# Designing a nanobody against a bacterial PTS EIIB domain

The target is a bacterial PTS EIIB type-2 domain-containing protein, and the sequence used here may be just one domain of it.

Target sequence: MKNILLACGSGIATSTAVNGKISKVLDDNGYKGKYKITQCKISETPNKASNYDFLISTTVIPKDLDCESVSGVCFLTGVNTKPTIDRILELMEK

Starting nanobody: EVQLVESGGGLVQPGGSLRLSCAASGFDFDLVWMSWVRQAPGKGLEWVATINTTGESTYYVDSVKGRFTISRDNAKKSLYLQMNSLRAEDTAVYYCARDAIVSLRTLEVPDDLHRGQGTLVTVSS

Predicted starting complex, target first:
Amino acid sequence: MKNILLACGSGIATSTAVNGKISKVLDDNGYKGKYKITQCKISETPNKASNYDFLISTTVIPKDLDCESVSGVCFLTGVNTKPTIDRILELMEK
Amino acid sequence: EVQLVESGGGLVQPGGSLRLSCAASGFDFDLVWMSWVRQAPGKGLEWVATINTTGESTYYVDSVKGRFTISRDNAKKSLYLQMNSLRAEDTAVYYCARDAIVSLRTLEVPDDLHRGQGTLVTVSS
């Protein structure tokens, strides 16, 4: 079971759409039922990060967070998603 | 509907070579890690190799390193396994799988892994 923190700017609808795309990627790669995604604002990440296995963020990631982090901007743009997908899947295997 | 169709198996002498193919449909092939698994007669599933979405990272079970090469062609939605220097212990039904995110830490393959019908490779003198 992996606990994933998803941080977005102020847009709730945007973060829900990105959550859906990440969930589809994970499910298609055999992780259905093996993860939990929790959404938060980026301002909350310094206080929450240590409780999660890794962070995906669609905005600027604060420095020195206590977890691995990945930019999820590609899920907003739909461009060049493969390297990010590969990184997420590597983190699932840790 | 997810479909995986393996081909290219056959009878070969020890030291010989075979190239297996897998035709995939019904999912976004180029966004998924793909694996080969095999099942020797009377044995469970064994993970053989995995390839990431771009083909830039590949992973192999120790017993096949240096002999087998996994590759993919995302435009053709196809997965390949080049098997060289074959040994009797490589005799198995080979399956391709999209759900084989076999834990690279444990190397365990789930018994309910979604996979094709398989292709039989027999290595015998």
């Amino acid at each position: 079971m992996k606990n994933i923190l998803l941080a977005c700017g102020s847009g709730i609808a945007t973060s829900t759409a990105v959550n859906g795309k990440i969930s589809k990627v994970l499910d298609d790669n055999g992780y259905k039922g093996k993860y939990k995604i929790t959404q938060c604002k980026i301002s909350e990440t310094p206080n929450k990060a240590s409780n999660y296995d890794f962070l995906i963020s669609t905005t600027v990631i604060p420095k020195d967070l206590d977890c691995e982090s990945v930019s999820g901007v590609c899920f907003l743009t739909g461009v060049n998603t493969k390297p990010t997908i590969d990184r997420i899947l590597e983190l699932m295997e840790k | 509907e997810v479909q995986l169709v393996e081909s290219g198996g056959g009878l070969v002498q020890p030291g010989g070579s075979l190239r297996l193919s897998c035709a995939a449909s019904g999912f976004d092939f180029d966004l998924v890690w793909m694996s080969w698994v095999r099942q020797a007669p009377g044995k469970g599933l064994e993970w053989v190799a995995t390839i990431n979405t771009t083909g830039e990272s590949t992973y192999y079970v120790d017993s096949v390193k240096g002999r087998f090469t996994i590759s993919r062609d995302n435009a053709k939605k196809s997965l390949y396994l080049q098997m060289n220097s074959l040994r009797a212990e490589d005799t198995a039904v080979y399956y391709c799988a999209r759900d084989a995110i076999v834990s690279l830490r444990t190397l365990e393959v789930p018994d309910d892994l979604h996979r094709g019908q398989g292709t039989l490779v027999t290595v015998s003198s």

The site on the target spans two helical stretches, one carrying Asp28 and Asn29 and the other running from Thr81 to Glu93, plus loop residues Gly30, Tyr31 and Lys34. It is largely acidic, with Ile85 and Leu89 supplying hydrophobic surface.

All structures and binding effects described here are computed, and none is measured. Every change is made to the nanobody, whose residues are numbered sequentially rather than by an antibody scheme.

## p.Ile101Pro

With p.Ile101Pro in the CDR3 loop, predicted binding is about the same. Isoleucine only grazes the target's Gly30, Tyr31 and Glu93, and proline grazes Glu93 alone. The binder's Arg105 loses a hydrogen bond to the Glu93 backbone but also escapes the like charge of target Lys2, so the effects may cancel. Ile101 stays.

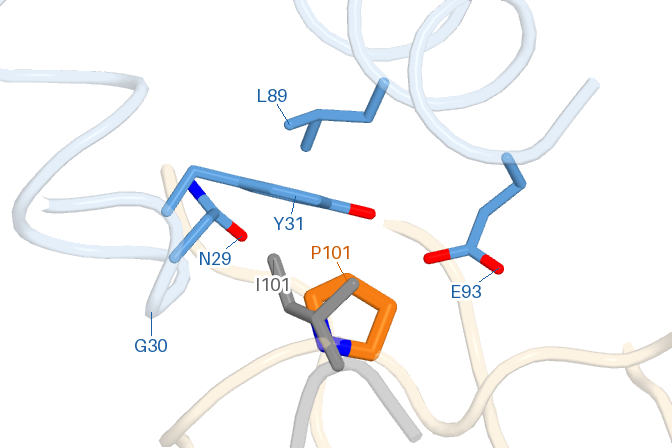
The p.Ile101Pro change, with the old side chain in gray, the new one in orange and target residues Asn29, Gly30, Tyr31, Leu89 and Glu93 in blue. Only one of the repeated predictions is pictured each time, with dashes for its possible hydrogen bonds; only those that persist from model to model count as bonds in the text.

## p.Asp99Asn

This design tests p.Asp99Asn in CDR3, and it is predicted to bind far more tightly than the best design so far. Aspartate makes only glancing contact with the target's Asp28 and Gly30. Asparagine rests against target Asn29 and hydrogen-bonds to its backbone.

The amide offers a hydrogen-bond donor that aspartate lacks and removes a negative charge beside an acidic surface, both plausible advantages. Elsewhere, binder Arg105 is no longer close to target Lys2 and loses its bond to the target's Lys94 backbone. The change is carried forward.

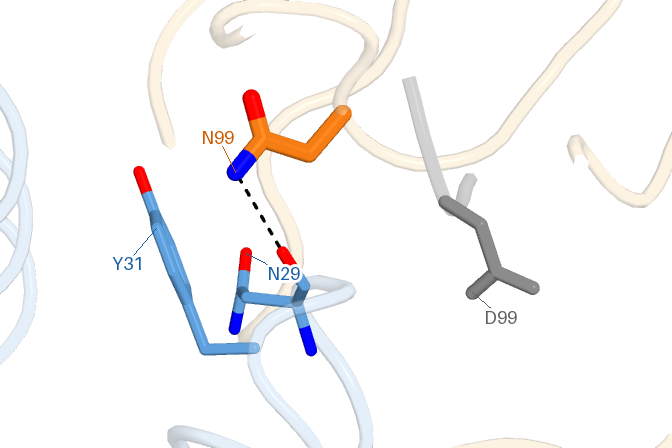
The p.Asp99Asn change beside target Asn29 and Tyr31, with the old binder overlaid on the new pose.

## p.Asp30Gly

The computed affinity with p.Asp30Gly roughly equals that of the best design so far. This CDR1 position just brushes target Lys82 with either residue, so the aspartate probably contributes little despite its complementary charge. The change is not kept.

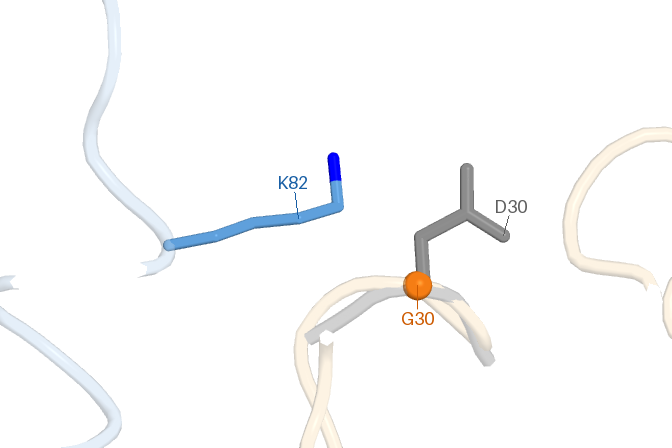
The p.Asp30Gly change near target Lys82.

## p.Val102Gly

Making p.Val102Gly in CDR3 gives a better predicted binder. Valine lightly touches the target's Lys34 and Glu93, while glycine keeps only the faint contact with Glu93. These contacts do not explain the gain, though glycine may let the loop settle more comfortably. Gly102 joins Asn99 in the best design so far.

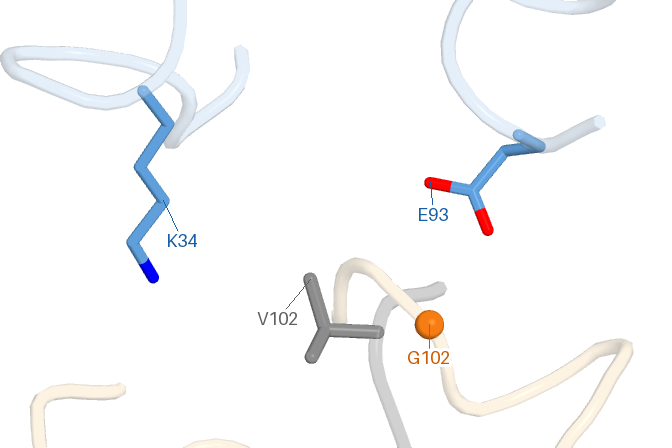
The p.Val102Gly change with target Lys34 and Glu93.

## p.Leu107Gly

Here the change is p.Leu107Gly, and the nanobody is expected to bind about as tightly as the best design so far. Neither residue at this CDR3 position makes lasting contact with the target, so there is presumably little to lose. Leu107 stays.

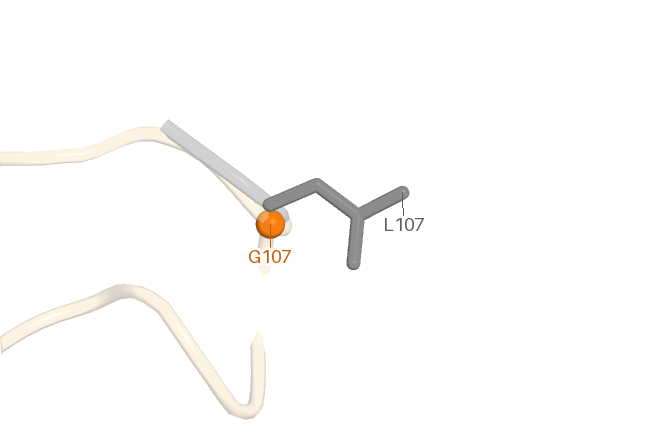
The p.Leu107Gly change, with no target residue near enough to draw.

## p.Asn99Arg

Modelled affinity with p.Asn99Arg falls far below that of the best design so far. Arginine lies against the target's Tyr31 and Glu93, hydrogen-bonding to the first and forming a salt bridge with the second. It gives up asparagine's bond and packing with target Asn29, however, and the new contacts apparently cannot compensate. Asn99 stays.

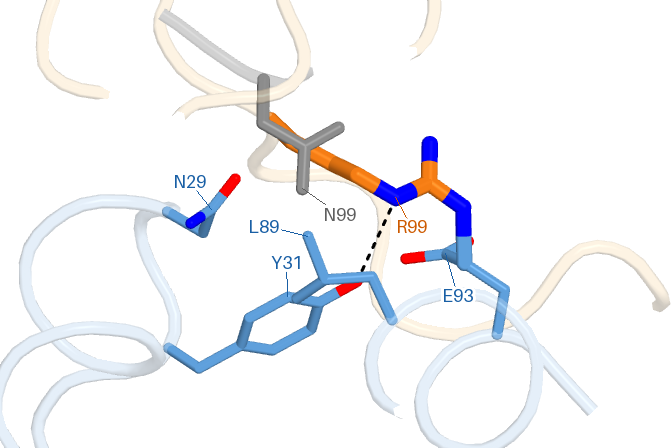
The p.Asn99Arg change among target Asn29, Tyr31, Leu89 and Glu93.

## p.Thr53Glu

In CDR2, p.Thr53Glu makes a far worse predicted binder. Threonine nestles against the target's Lys82 and Asp86, hydrogen-bonding to Asp86 through both backbone and side chain. The glutamate design cannot be placed reliably, so its contacts are unknown. A longer, negative side chain would probably be crowded here and repelled by Asp86. Thr53 is retained.

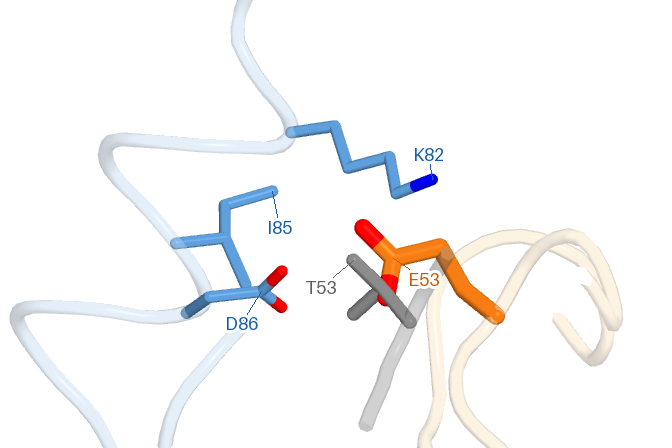
The p.Thr53Glu change with target Lys82, Ile85 and Asp86.

## p.Tyr59Asp

The design carrying p.Tyr59Asp is predicted to hold the target about as tightly as the best design so far. This CDR2 tyrosine only skims target Glu90, and aspartate has no consistent partner. The backbone of binder Ser103 gains a hydrogen bond to target Glu93, without evident benefit. The change is set aside.

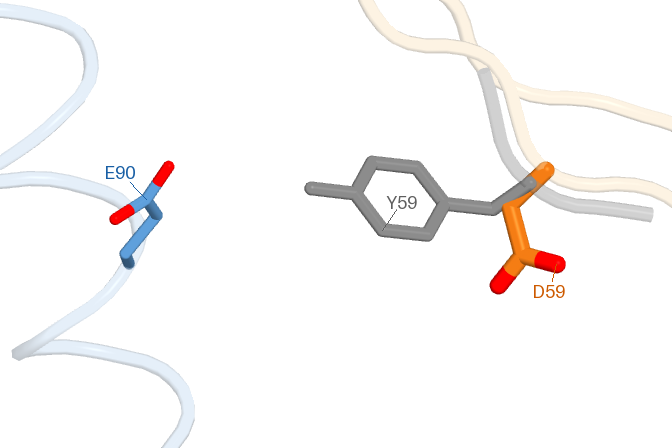
The p.Tyr59Asp change near target Glu90.

## p.Asn99Glu

The affinity predicted for p.Asn99Glu trails that of the best design so far by a wide margin. Glutamate loses asparagine's hold on target Asn29 and puts a negative charge near target Glu93, which likely adds repulsion. Binder Thr53 also stops packing against target Lys82. The change is dropped.

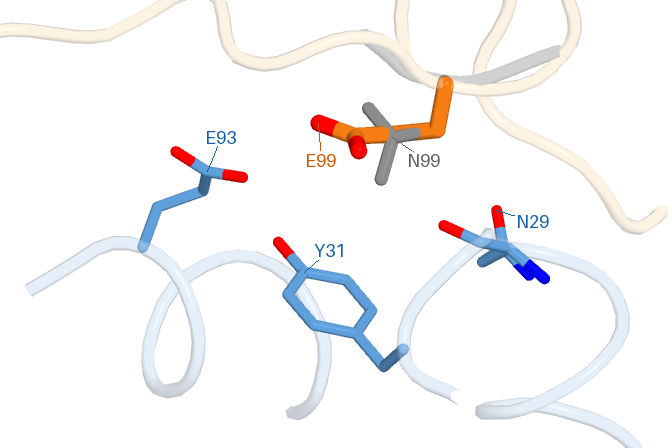
The p.Asn99Glu change with target Asn29, Tyr31 and Glu93.

## p.Val32Ala

For p.Val32Ala in CDR1, the prediction is a far worse binder. Valine sits snugly against the target's Asp28 and Asn29, which alanine scarcely reaches. The loss suggests that close packing matters even against polar residues. Val32 stays.

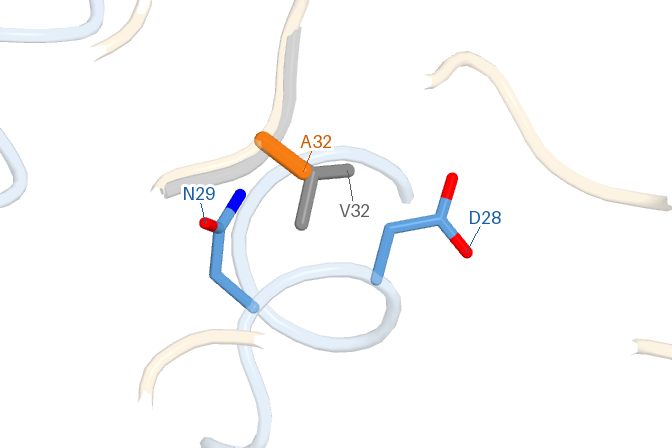
The p.Val32Ala change beside target Asp28 and Asn29.

## p.Trp33Leu

This design tests p.Trp33Leu in CDR1, and its modelled binding is far looser than that of the best design so far. Tryptophan spreads across the target's Asp86, Leu89 and Glu90 and hydrogen-bonds to Asp86. Leucine keeps the backbone bond to target Asn29 but packs only against Leu89.

Binder Thr53 gains a hydrogen bond to the target's Lys82 backbone, and binder Thr54 gains bonds to Asp86. These seem unable to replace the broad indole ring and its donor, so Trp33 is retained.

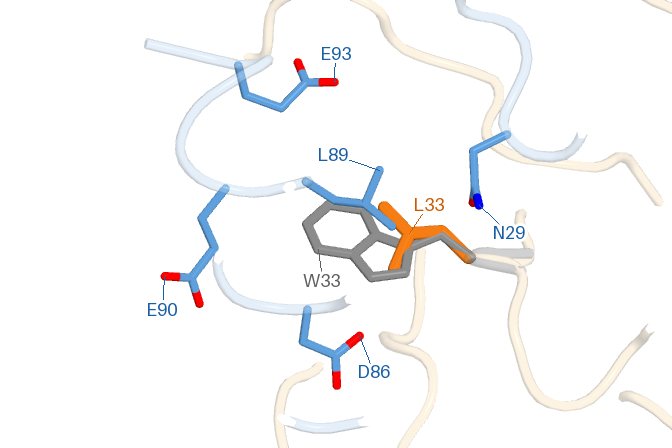
The p.Trp33Leu change with target Asn29, Asp86, Leu89, Glu90 and Glu93.

## p.Asn99Thr

With p.Asn99Thr, computed affinity lags far behind that of the best design so far. Threonine still hydrogen-bonds to the backbone of target Asn29 but no longer packs against that residue, suggesting that the bond alone is insufficient.

Binder Ala100 gains packing with target Tyr31, while binder Leu31 loses its backbone bond to Asn29 and binder Thr54 its packing with target Lys82. The change is not kept.

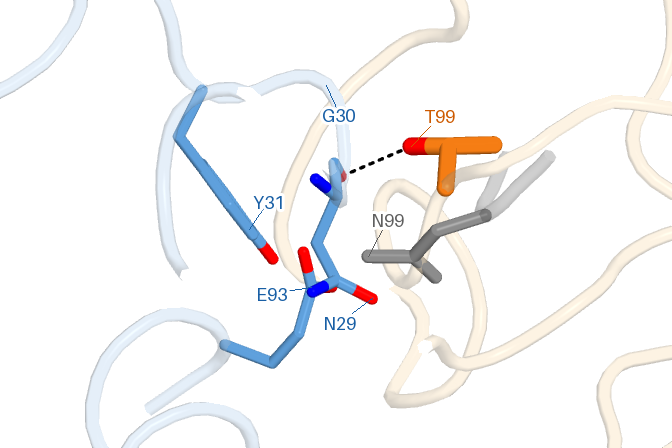
The p.Asn99Thr change with target Asn29, Gly30, Tyr31 and Glu93.

## p.Arg98Tyr

The CDR3 change p.Arg98Tyr yields a worse predicted binder. Arginine forms a salt bridge with target Asp28 and hydrogen-bonds to its backbone, whereas neutral tyrosine hardly meets it.

The disruption seems to spread, as binder Val32 loses its packing against Asp28 and binder Asn99 its hold on target Asn29. New hydrogen bonds from the binder's Thr53 and Thr54 to the target's Lys82 and Asp86, respectively, do not make up the difference. Arg98 stays.

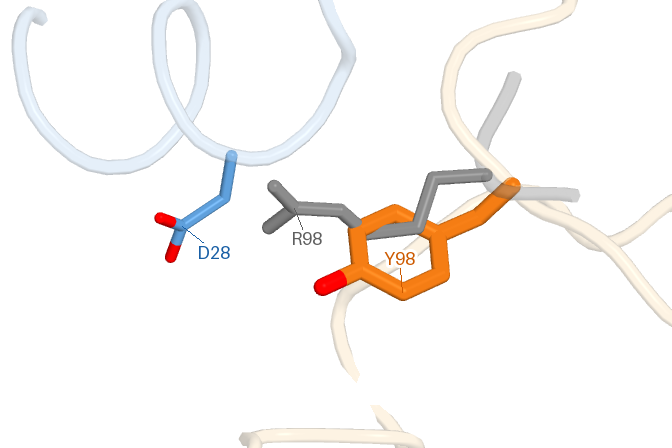
The p.Arg98Tyr change beside target Asp28.

## p.Asn99His

Here the change is p.Asn99His, and the result is expected to bind far more loosely than the best design so far. Histidine packs against and hydrogen-bonds to the target's Tyr31 and Glu93, leaving asparagine's partner, Asn29. As with arginine, that appears to be a poor trade, and the change is dropped.

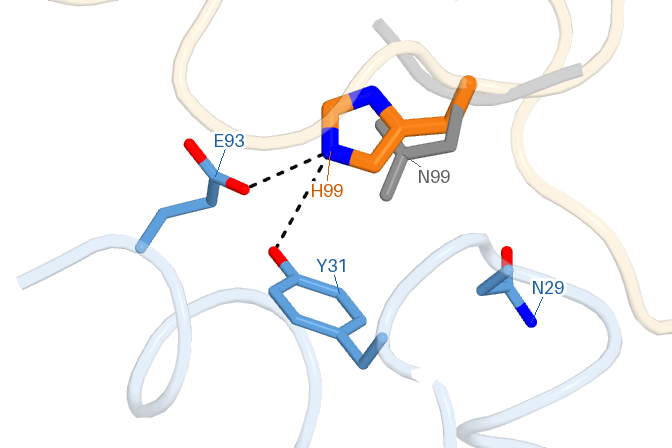
The p.Asn99His change among target Asn29, Tyr31 and Glu93.

## p.Asp112Lys

Predicted affinity with p.Asp112Lys is about level with that of the best design so far. Neither side chain at this CDR3 position engages the target steadily, which may be why reversing the charge matters so little. Asp112 stays.

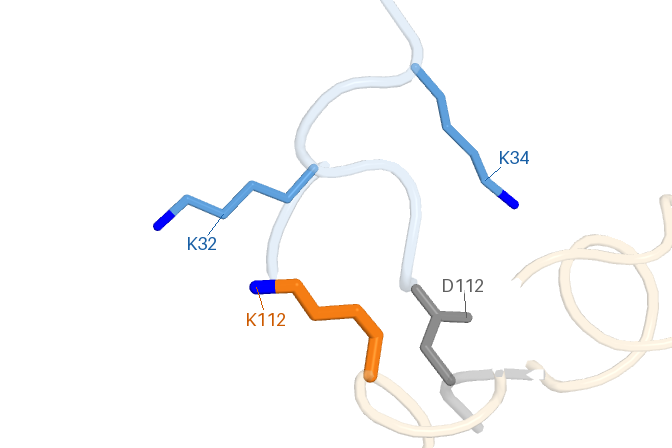
The p.Asp112Lys change with target Lys32 and Lys34.

## p.Asn99Leu

Making p.Asn99Leu gives a far worse predicted binder. Leucine is close to asparagine in size, but its side chain cannot hydrogen-bond and only brushes target Asn29. Binder Val32 also loses its packing with the target's Asp28 and Asn29, as does binder Trp33 with target Asp86. The amide may therefore help seat CDR1 too. Asn99 is retained.

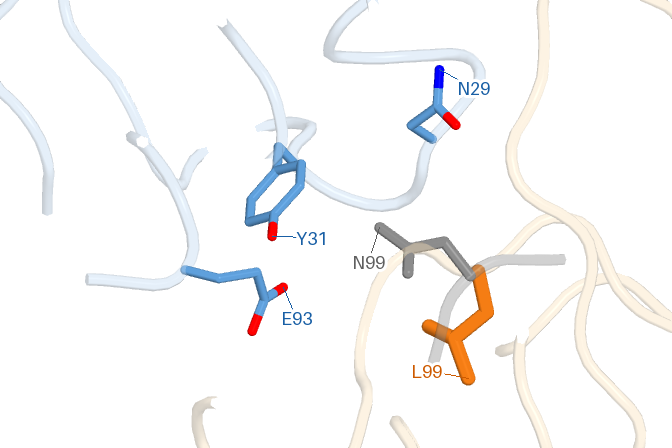
The p.Asn99Leu change with target Asn29, Tyr31 and Glu93.

## The final design

The best design overall carries p.Asp99Asn and p.Val102Gly. It is predicted to bind far better than the starting nanobody, and its interface is modelled with confidence.

Final sequence: EVQLVESGGGLVQPGGSLRLSCAASGFDFDLVWMSWVRQAPGKGLEWVATINTTGESTYYVDSVKGRFTISRDNAKKSLYLQMNSLRAEDTAVYYCARNAIGSLRTLEVPDDLHRGQGTLVTVSS

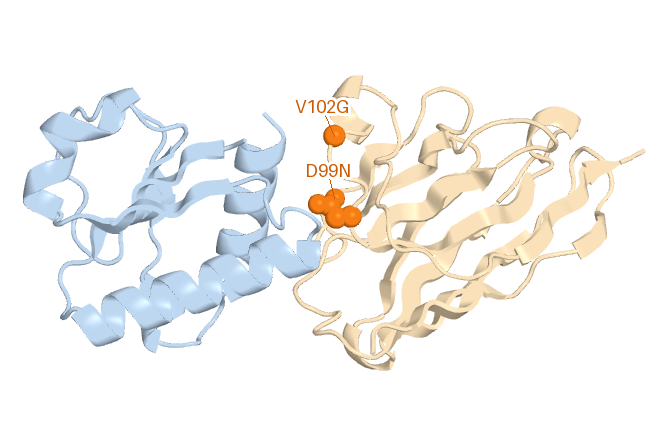
The whole final complex, with the target in pale blue, the binder in pale orange and the changed residues Asn99 and Gly102 as orange spheres.

## What this target wants from a binder

The predictions favor a binder that grips two patches. At the target's Asp28 and Asn29, binder Arg98 supplies a positive charge, Val32 provides branched packing, and the Leu31 and Trp33 backbones add hydrogen bonds. Position 99 favors a compact, neutral amide: of the residues tried there, only asparagine both packs against Asn29 and bonds to its backbone.

Around target Asp86, the predictions favor a broad aromatic donor at binder position 33 and a small hydroxyl side chain at 53, supported by Asn52 and Thr54. In CDR3, glycine is preferred to valine at 102, for reasons the contacts leave open. Ile101 ends up against the target's Gly30, Tyr31 and Lys34, although proline was tolerated there in the starting design.

The computed results argue against acidic residues at binder positions 53 and 99, smaller side chains at 32 and 33, and trading contact with target Asn29 for Tyr31 and Glu93. The changes tried at binder positions 30, 59, 107 and 112, which have little or no target contact, leave predicted binding about the same.